# Designing a minibinder against a Paenarthrobacter head-tail adaptor protein

The target was a head-tail adaptor protein from Paenarthrobacter, or possibly one domain of it.

Target sequence: MGDLDDFYVHTLTVQTLTGTGAMGAVFAAPVTVPGWLEDKRRIVRDKNGQEVVSSSMFACDNAHLPKFTPDTKVTIDGRTAFVIGVANYTSGALDLPDHLEIDLT

Starting binder sequence: SNFFSLDKDNTLFLIMFLILWLIKVMEKKGDSKKLRRLMKRLKKVPKSGEKNREDSLKEIVDELDDFAKDNKDIFKKDDEEIFEVIDYLKKYFQ

Predicted structure:
Amino acid sequence: MGDLDDFYVHTLTVQTLTGTGAMGAVFAAPVTVPGWLEDKRRIVRDKNGQEVVSSSMFACDNAHLPKFTPDTKVTIDGRTAFVIGVANYTSGALDLPDHLEIDLT
Amino acid sequence: SNFFSLDKDNTLFLIMFLILWLIKVMEKKGDSKKLRRLMKRLKKVPKSGEKNREDSLKEIVDELDDFAKDNKDIFKKDDEEIFEVIDYLKKYFQ
Repeated sequence: MGDLDDFYVHTLTVQTLTGTGAMGAVFAAPVTVPGWLEDKRRIVRDKNGQEVVSSSMFACDNAHLPKFTPDTKVTIDGRTAFVIGVANYTSGALDLPDHLEIDLT
Repeated sequence: SNFFSLDKDNTLFLIMFLILWLIKVMEKKGDSKKLRRLMKRLKKVPKSGEKNREDSLKEIVDELDDFAKDNKDIFKKDDEEIFEVIDYLKKYFQ
């Protein structure tokens, strides 16, 4: 319910990475998040400062921050992707709308 | 965080924020109908890599430039970065 709701016309399904078990990664139940998907290959920096290739970026309300940990699973239109990193933009002197930018594989 | 902390190559998102910023400026002092129409056009631009995407974005930026200039009286000191963003985008799409 932020200033960007009119723009957020796409959705994704997120399954937050909650841990690692004997059989590999453990993901939370899927939930949907409204936002904006931009499909463009870019070089971005991951949490360790390494340059990696991102195929898309998803923007959404910053209330969703806890859902998007690194390596979290995301499904968009049947495509599976994983969270590379998240930038959380909050208001400053420019009074810009608060939002997340999530870089996906 | 300031406006230029965003990825400068994500021009669609820069334009989207610019429109939303201008809508906020106009909400109490002016008419935002044209800005809302520009947002609808932005939502319909061709996807990355498709023909005419950059021409469509350029047209929207040019209309935002005209809108901002026509309403310059309303802007506060903190809103001056709007023109820097527009100038950057105009150069990007030249």

All structures and effects on binding described here were computed, not measured, and may be mistaken.

## Round 1: L20I

The replacement L20I, in the binder's first helix, left the ranking essentially unchanged. Neither the starting design nor the variant could be placed reliably on the target, so there were no contacts to compare. Isoleucine moves the side chain's branch closer to the backbone while preserving size and hydrophobicity, and this modest change did not define an interface. The starting design remained the incumbent.

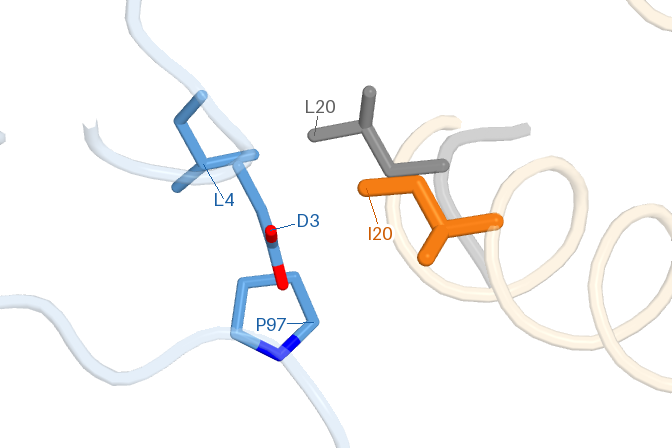
Binder replacement L20I with target D3, L4 and P97; in the close-ups, the old side chain is gray, the new one orange and the target's residues blue. Only one of the repeated predictions is pictured each time, with dashes for its possible hydrogen bonds; some don't hold up in repeat predictions, and the text doesn't count them.

## Round 2: L12M

With L12M, also in the first helix, the design performed about as well in silico as the incumbent. Methionine is more flexible than leucine but is still largely nonpolar, and the binder's placement stayed uncertain. The replacement was not kept.

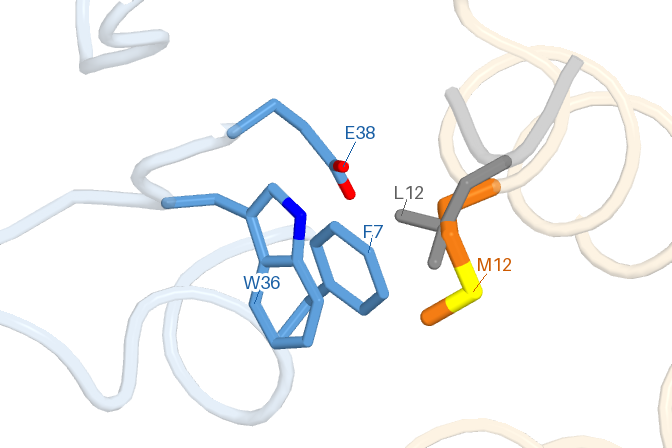
Binder replacement L12M with target F7, W36 and E38.

## Round 3: L12E + F17M

The first-helix pair L12E + F17M outperformed the incumbent in silico by a wide margin. The binder now had a well-defined position on the target. Its E12 lay against W36 and E38, both in a target strand, and made a backbone hydrogen bond with E38, although this brought two negative charges close together. Binder M17 rested against the target's loop residues L4 and L96, a nonpolar setting suited to a flexible hydrophobic side chain.

Because the replacements arrived together, this round could not apportion the gain between them. Both were carried forward in the new incumbent.

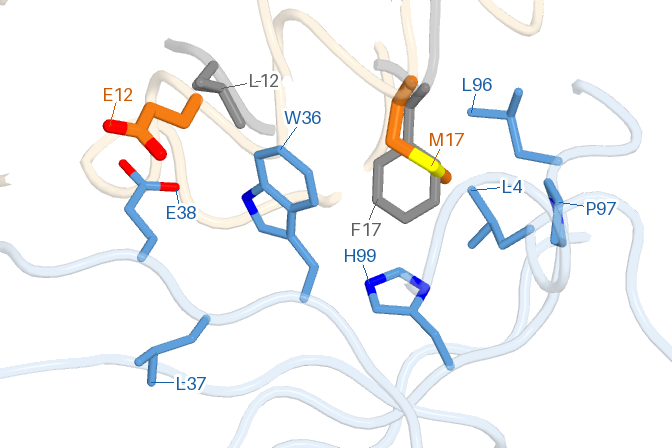
Binder replacements L12E and F17M with target L4, W36, L37, E38, L96, P97 and H99.

## Round 4: F13L

F13L produced a design expected to be a stronger binder. In the first helix, F13 had spread across target W36, M57, A59, H99 and E101. The smaller leucine retained M57, A59 and E101, along with the backbone hydrogen bond to E38.

Its neighbors gained contacts: binder T11 formed a hydrogen bond with target K40, binder E12 formed one with target W36, and binder M17 reached target H99. Farther along the helix, binder L20, W21 and K24 lost touch with target P97, L96 and D3, respectively. Removing the rigid ring may have let the start of the helix seat more favorably against the target's strands. F13L joined the incumbent.

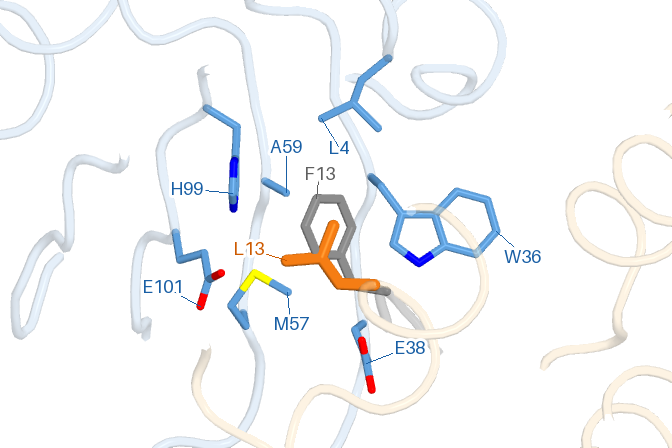
Binder replacement F13L with target L4, W36, E38, M57, A59, H99 and E101.

## Round 5: L20Q

The modelled interface improved with L20Q, which was retained. Binder residue 20 touched target D3, L4 and F7 both before and after, so the contacts alone did not explain the gain. One possibility is that glutamine suited this chemically mixed patch, since its methylene groups can lie against nonpolar residues while its amide tolerates water and a nearby acid. The earlier isoleucine, tried before the binder had a defined position, offered no useful comparison.

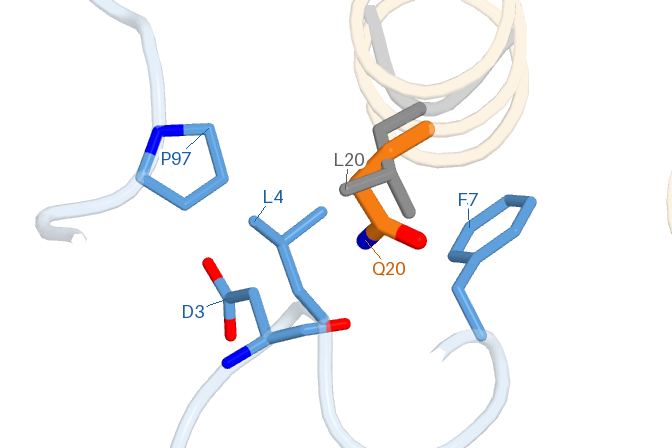
Binder replacement L20Q with target D3, L4, F7 and P97.

## Round 6: E12L

Restoring leucine through E12L made the design far inferior by the score. Binder L12 still touched target W36, but the hydrogen bond to that residue disappeared, as did the packing and backbone hydrogen bond with target E38. Nearby, binder T11 lost its hydrogen bonds to target E38 and K40, and binder N10 separated from target M57. A new salt bridge between binder K24 and target D95 did not make up the difference.

Glutamate's hydrogen bonding apparently mattered more than its repulsion from E38. This reading also fitted the uncertain placement of the early designs with leucine or methionine here. The incumbent kept E12.

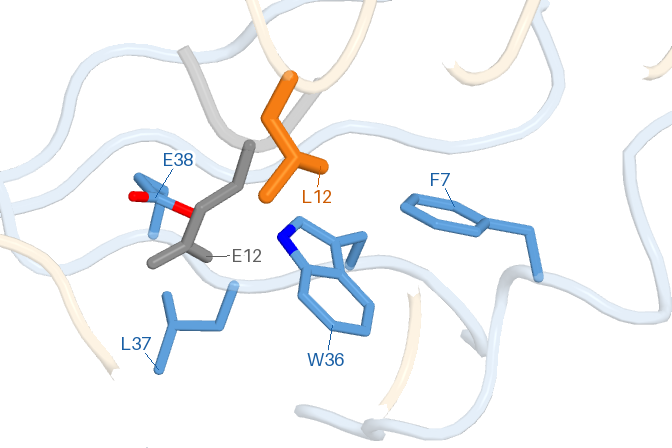
Binder replacement E12L with target F7, W36, L37 and E38.

## Round 7: L42N

L42N, in the binder's second helix, ranked worse and was discarded. Leucine had nestled against the target's aromatic F7 and W36, whereas asparagine only grazed them. Binder M16 also exchanged its contact with target L4 for one with Y8, and binder K43 reached target D6. A short polar amide was probably a poor substitute for a hydrocarbon side chain in covering these rings.

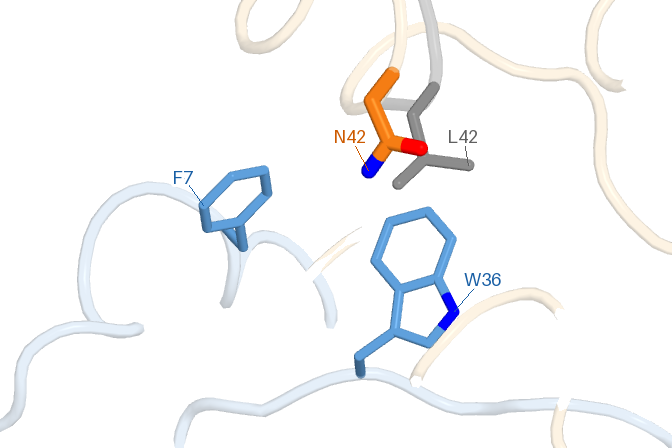
Binder replacement L42N with target F7 and W36.

## Round 8: D9L

The design carrying D9L was expected to be a much weaker binder. In the loop preceding the first helix, D9 had made a backbone hydrogen bond with target K40 and rested against target R42. Leucine instead met target Y89, and the binder moved to a different position. The salt bridge from binder D7 to target R42 was lost, as were the contacts of binder F3 with target L96 and binder L6 with target Y89.

An acidic residue plausibly helped hold this loop beside the two basic side chains, while a hydrophobic one favored another arrangement. D9 was retained.

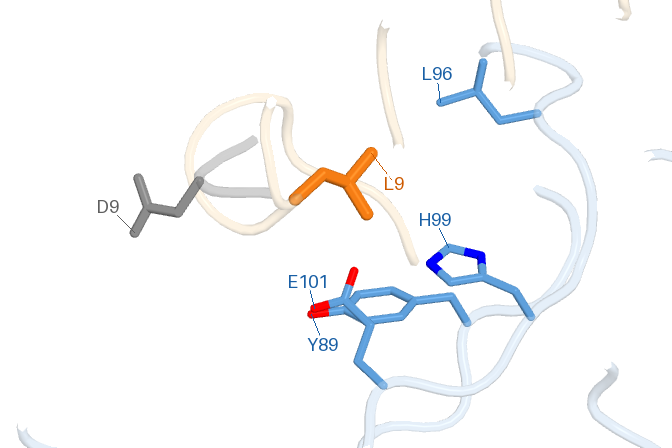
Binder replacement D9L with target Y89, L96, H99 and E101, with the old binder superimposed on the new pose.

## Round 9: I19A

I19A underperformed the incumbent in silico. From the first helix, isoleucine had reached target F7, but alanine made no consistent contact with the target. Binder M16 also lost target L4, and binder L42 lost target W36, although binder K43 gained contact with F7. These changes suggested that the bulk of I19 supported a small hydrophobic cluster spanning two binder helices. The replacement was dropped.

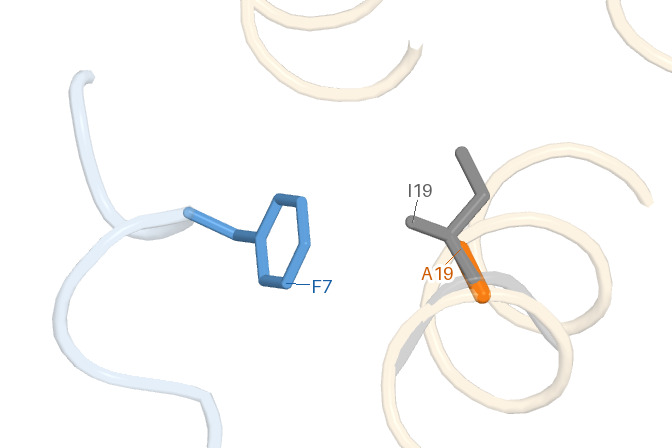
Binder replacement I19A with target F7.

## Round 10: N10P

After N10P, the design ranked far worse. Binder N10, just before the first helix, had formed hydrogen bonds with target R42 and E101 while touching M57. The proline variant could no longer be placed with confidence. Proline lacks both asparagine's side-chain amide and a backbone NH, and it restricts the chain's conformation, so lost hydrogen bonds, a distorted loop or both could have been responsible. The incumbent was unchanged.

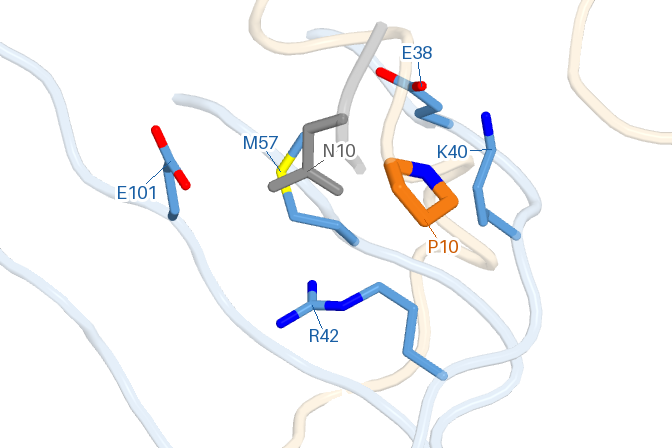
Binder replacement N10P with target E38, K40, R42, M57 and E101, with the variant superimposed on the earlier design's pose.

## Round 11: T11S

The T11S variant was superior by the score and became the incumbent. At the start of the first helix, serine preserved threonine's backbone hydrogen bond with target E38 but not its hydrogen bond with K40. Binder E12 lost its packing against target W36 while keeping the hydrogen bond, and binder K43 gained contact with target F7. These exchanges did not clearly account for the improvement, though removing threonine's methyl group may have eased the local backbone geometry.

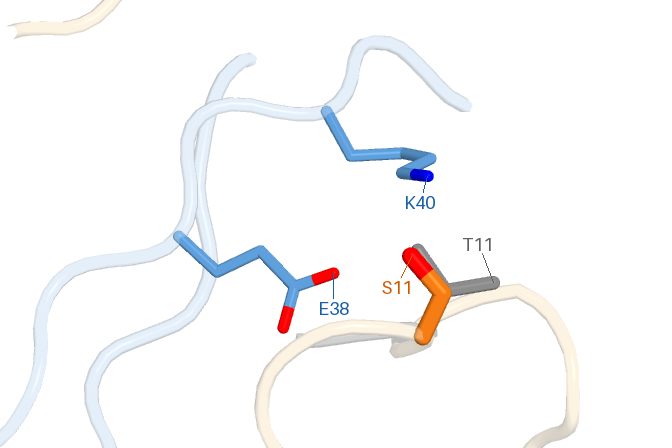
Binder replacement T11S with target E38 and K40.

## Round 12: L14E

L14E neither outperformed nor underperformed the incumbent appreciably in silico. Binder L14, in the first helix, had no persistent partner on the target, whereas glutamate sat near the similarly charged target E101. The binder repositioned: its L13 gained target F7 and W36, and its M17 gained L96, but its L6 left Y89 and L96 and its D7 lost the salt bridge to R42. Gains and losses may have roughly cancelled, and the replacement was not adopted.

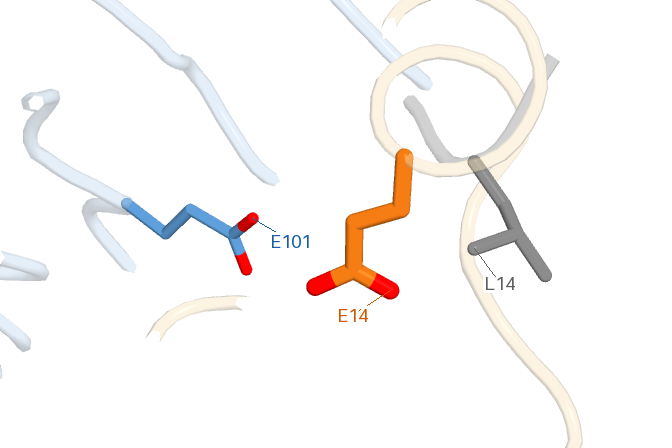
Binder replacement L14E with target E101.

## Round 13: L13F + S48M

The modelled interface deteriorated sharply with L13F + S48M. Binder F13 added target W36, A59 and H99 to the contacts made by leucine, but the hydrogen bond from binder E12 to W36 vanished, as did the contacts of binder M17 with H99 and binder L6 with target L96. In a binder loop, S48 had touched and hydrogen-bonded to target D39. Methionine, lacking a hydroxyl, found no lasting contact there. Either replacement could have contributed to the decline, and neither was kept.

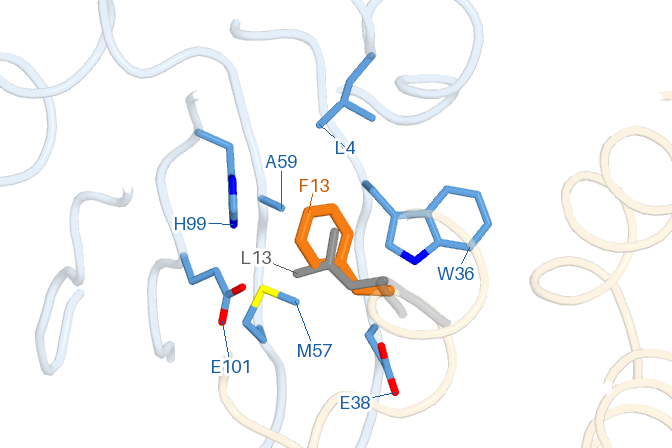
Binder replacement L13F with target L4, W36, E38, M57, A59, H99 and E101.

## Round 14: D7W + M16V

D7W + M16V proved markedly inferior by the score. Binder loop residue D7 had formed a salt bridge with target R42, while the uncharged tryptophan lay against target L96 and H99 instead. In the first helix, M16 had spanned target L4, F7 and W36, of which the shorter valine reached only F7. Binder L6, I19 and Q20 also lost contact with target L96, F7 and D3, respectively.

Both the lost charge pair and the reduced hydrophobic coverage were plausible causes, but their effects could not be separated. The pair was rejected.

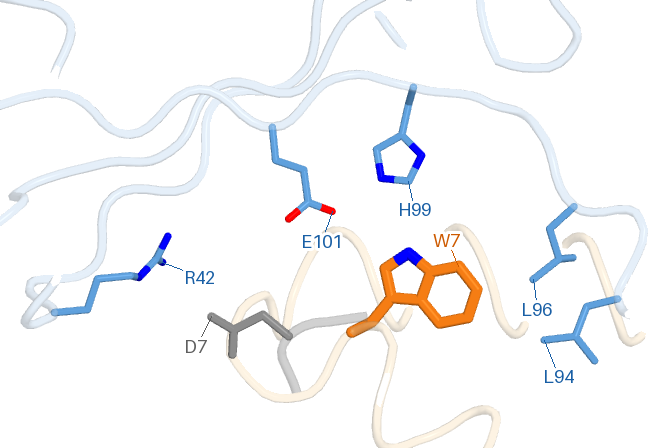
Binder replacement D7W with target R42, L94, L96, H99 and E101.

## Round 15: L13F

On its own, L13F underperformed the incumbent in silico by a large margin. The ring again reached target W36, A59 and H99, and again binder E12 lost its hydrogen bond to W36 and binder M17 lost H99. M17 also traded target P97 for L96.

This replacement was therefore sufficient for a large decline, leaving the effect of S48M unresolved. Together with round 4, the result suggested that phenylalanine made its extra contacts at its neighbors' expense. Leucine stayed in the incumbent.

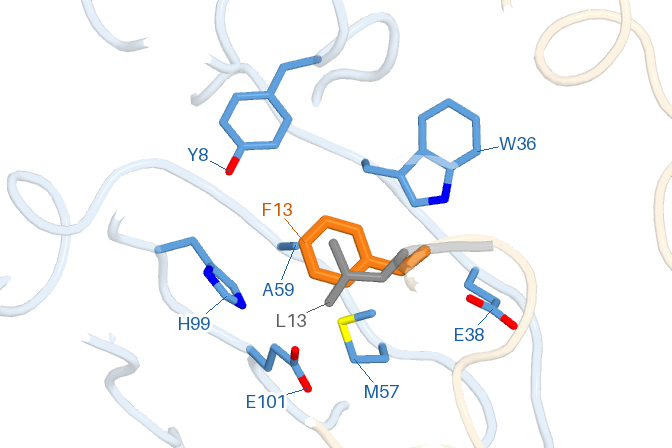
Binder replacement L13F with target Y8, W36, E38, M57, A59, H99 and E101.

## Round 16: L14E + E54R

L14E + E54R ranked about level with the incumbent. Binder E14 again approached target E101, while binder position 54, in the third helix, stayed out of regular contact with either charge. As the binder repositioned, its D9 gained a salt bridge with target K40, but its L6 left target Y89 and L96. The resemblance to round 12 suggested that E54R added little, and the pair was not carried forward.

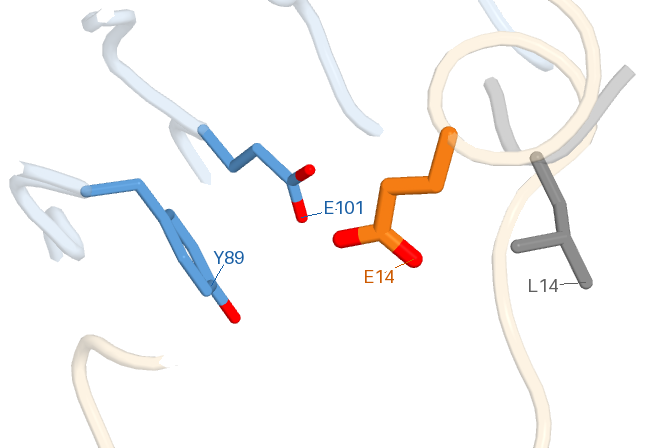
Binder replacement L14E with target Y89 and E101.

## The final design

The best design was the incumbent established in round 11, carrying T11S + L12E + F13L + F17M + L20Q. It ranked far better than the start and had a confidently predicted interface.

Final binder sequence: SNFFSLDKDNSELLIMMLIQWLIKVMEKKGDSKKLRRLMKRLKKVPKSGEKNREDSLKEIVDELDDFAKDNKDIFKKDDEEIFEVIDYLKKYFQ

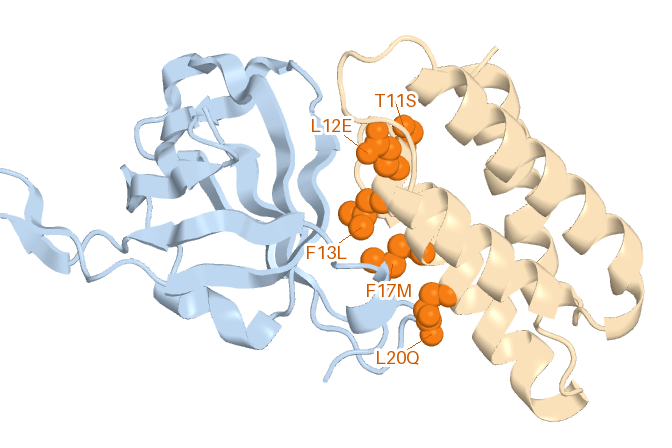
The whole final complex, with the target in pale blue, the binder in pale orange and the side chains that differ from the start as orange spheres.

## What the predictions favored

The predictions favored a polar binder segment running along the target's E38, K40 and R42. Binder D9 made a backbone hydrogen bond with K40, and binder residues 11 to 13 did so with E38. The preferred side chains were aspartate at binder position 9, asparagine at 10 to hydrogen-bond with target E101, serine over threonine at 11, and glutamate at 12 to hydrogen-bond with target W36. Binder D7 and S48 paired with target R42 and D39, though neither was tested alone.

Beside this segment, the target's L4, F7, W36 and M57 were best served by aliphatic side chains of moderate size: leucine at binder positions 13 and 42, and isoleucine at 19. Binder M16 and M17 extended this coverage, with their individual contributions untested, and glutamine was preferred to leucine at position 20, beside target D3.

The changes to avoid in the binder were leucine at 9 or 12, proline at 10, phenylalanine at 13, and a small or polar side chain such as alanine at 19 or asparagine at 42. Overall, the predictions favored side chains that fitted their own patch of the target while leaving their neighbors' contacts intact.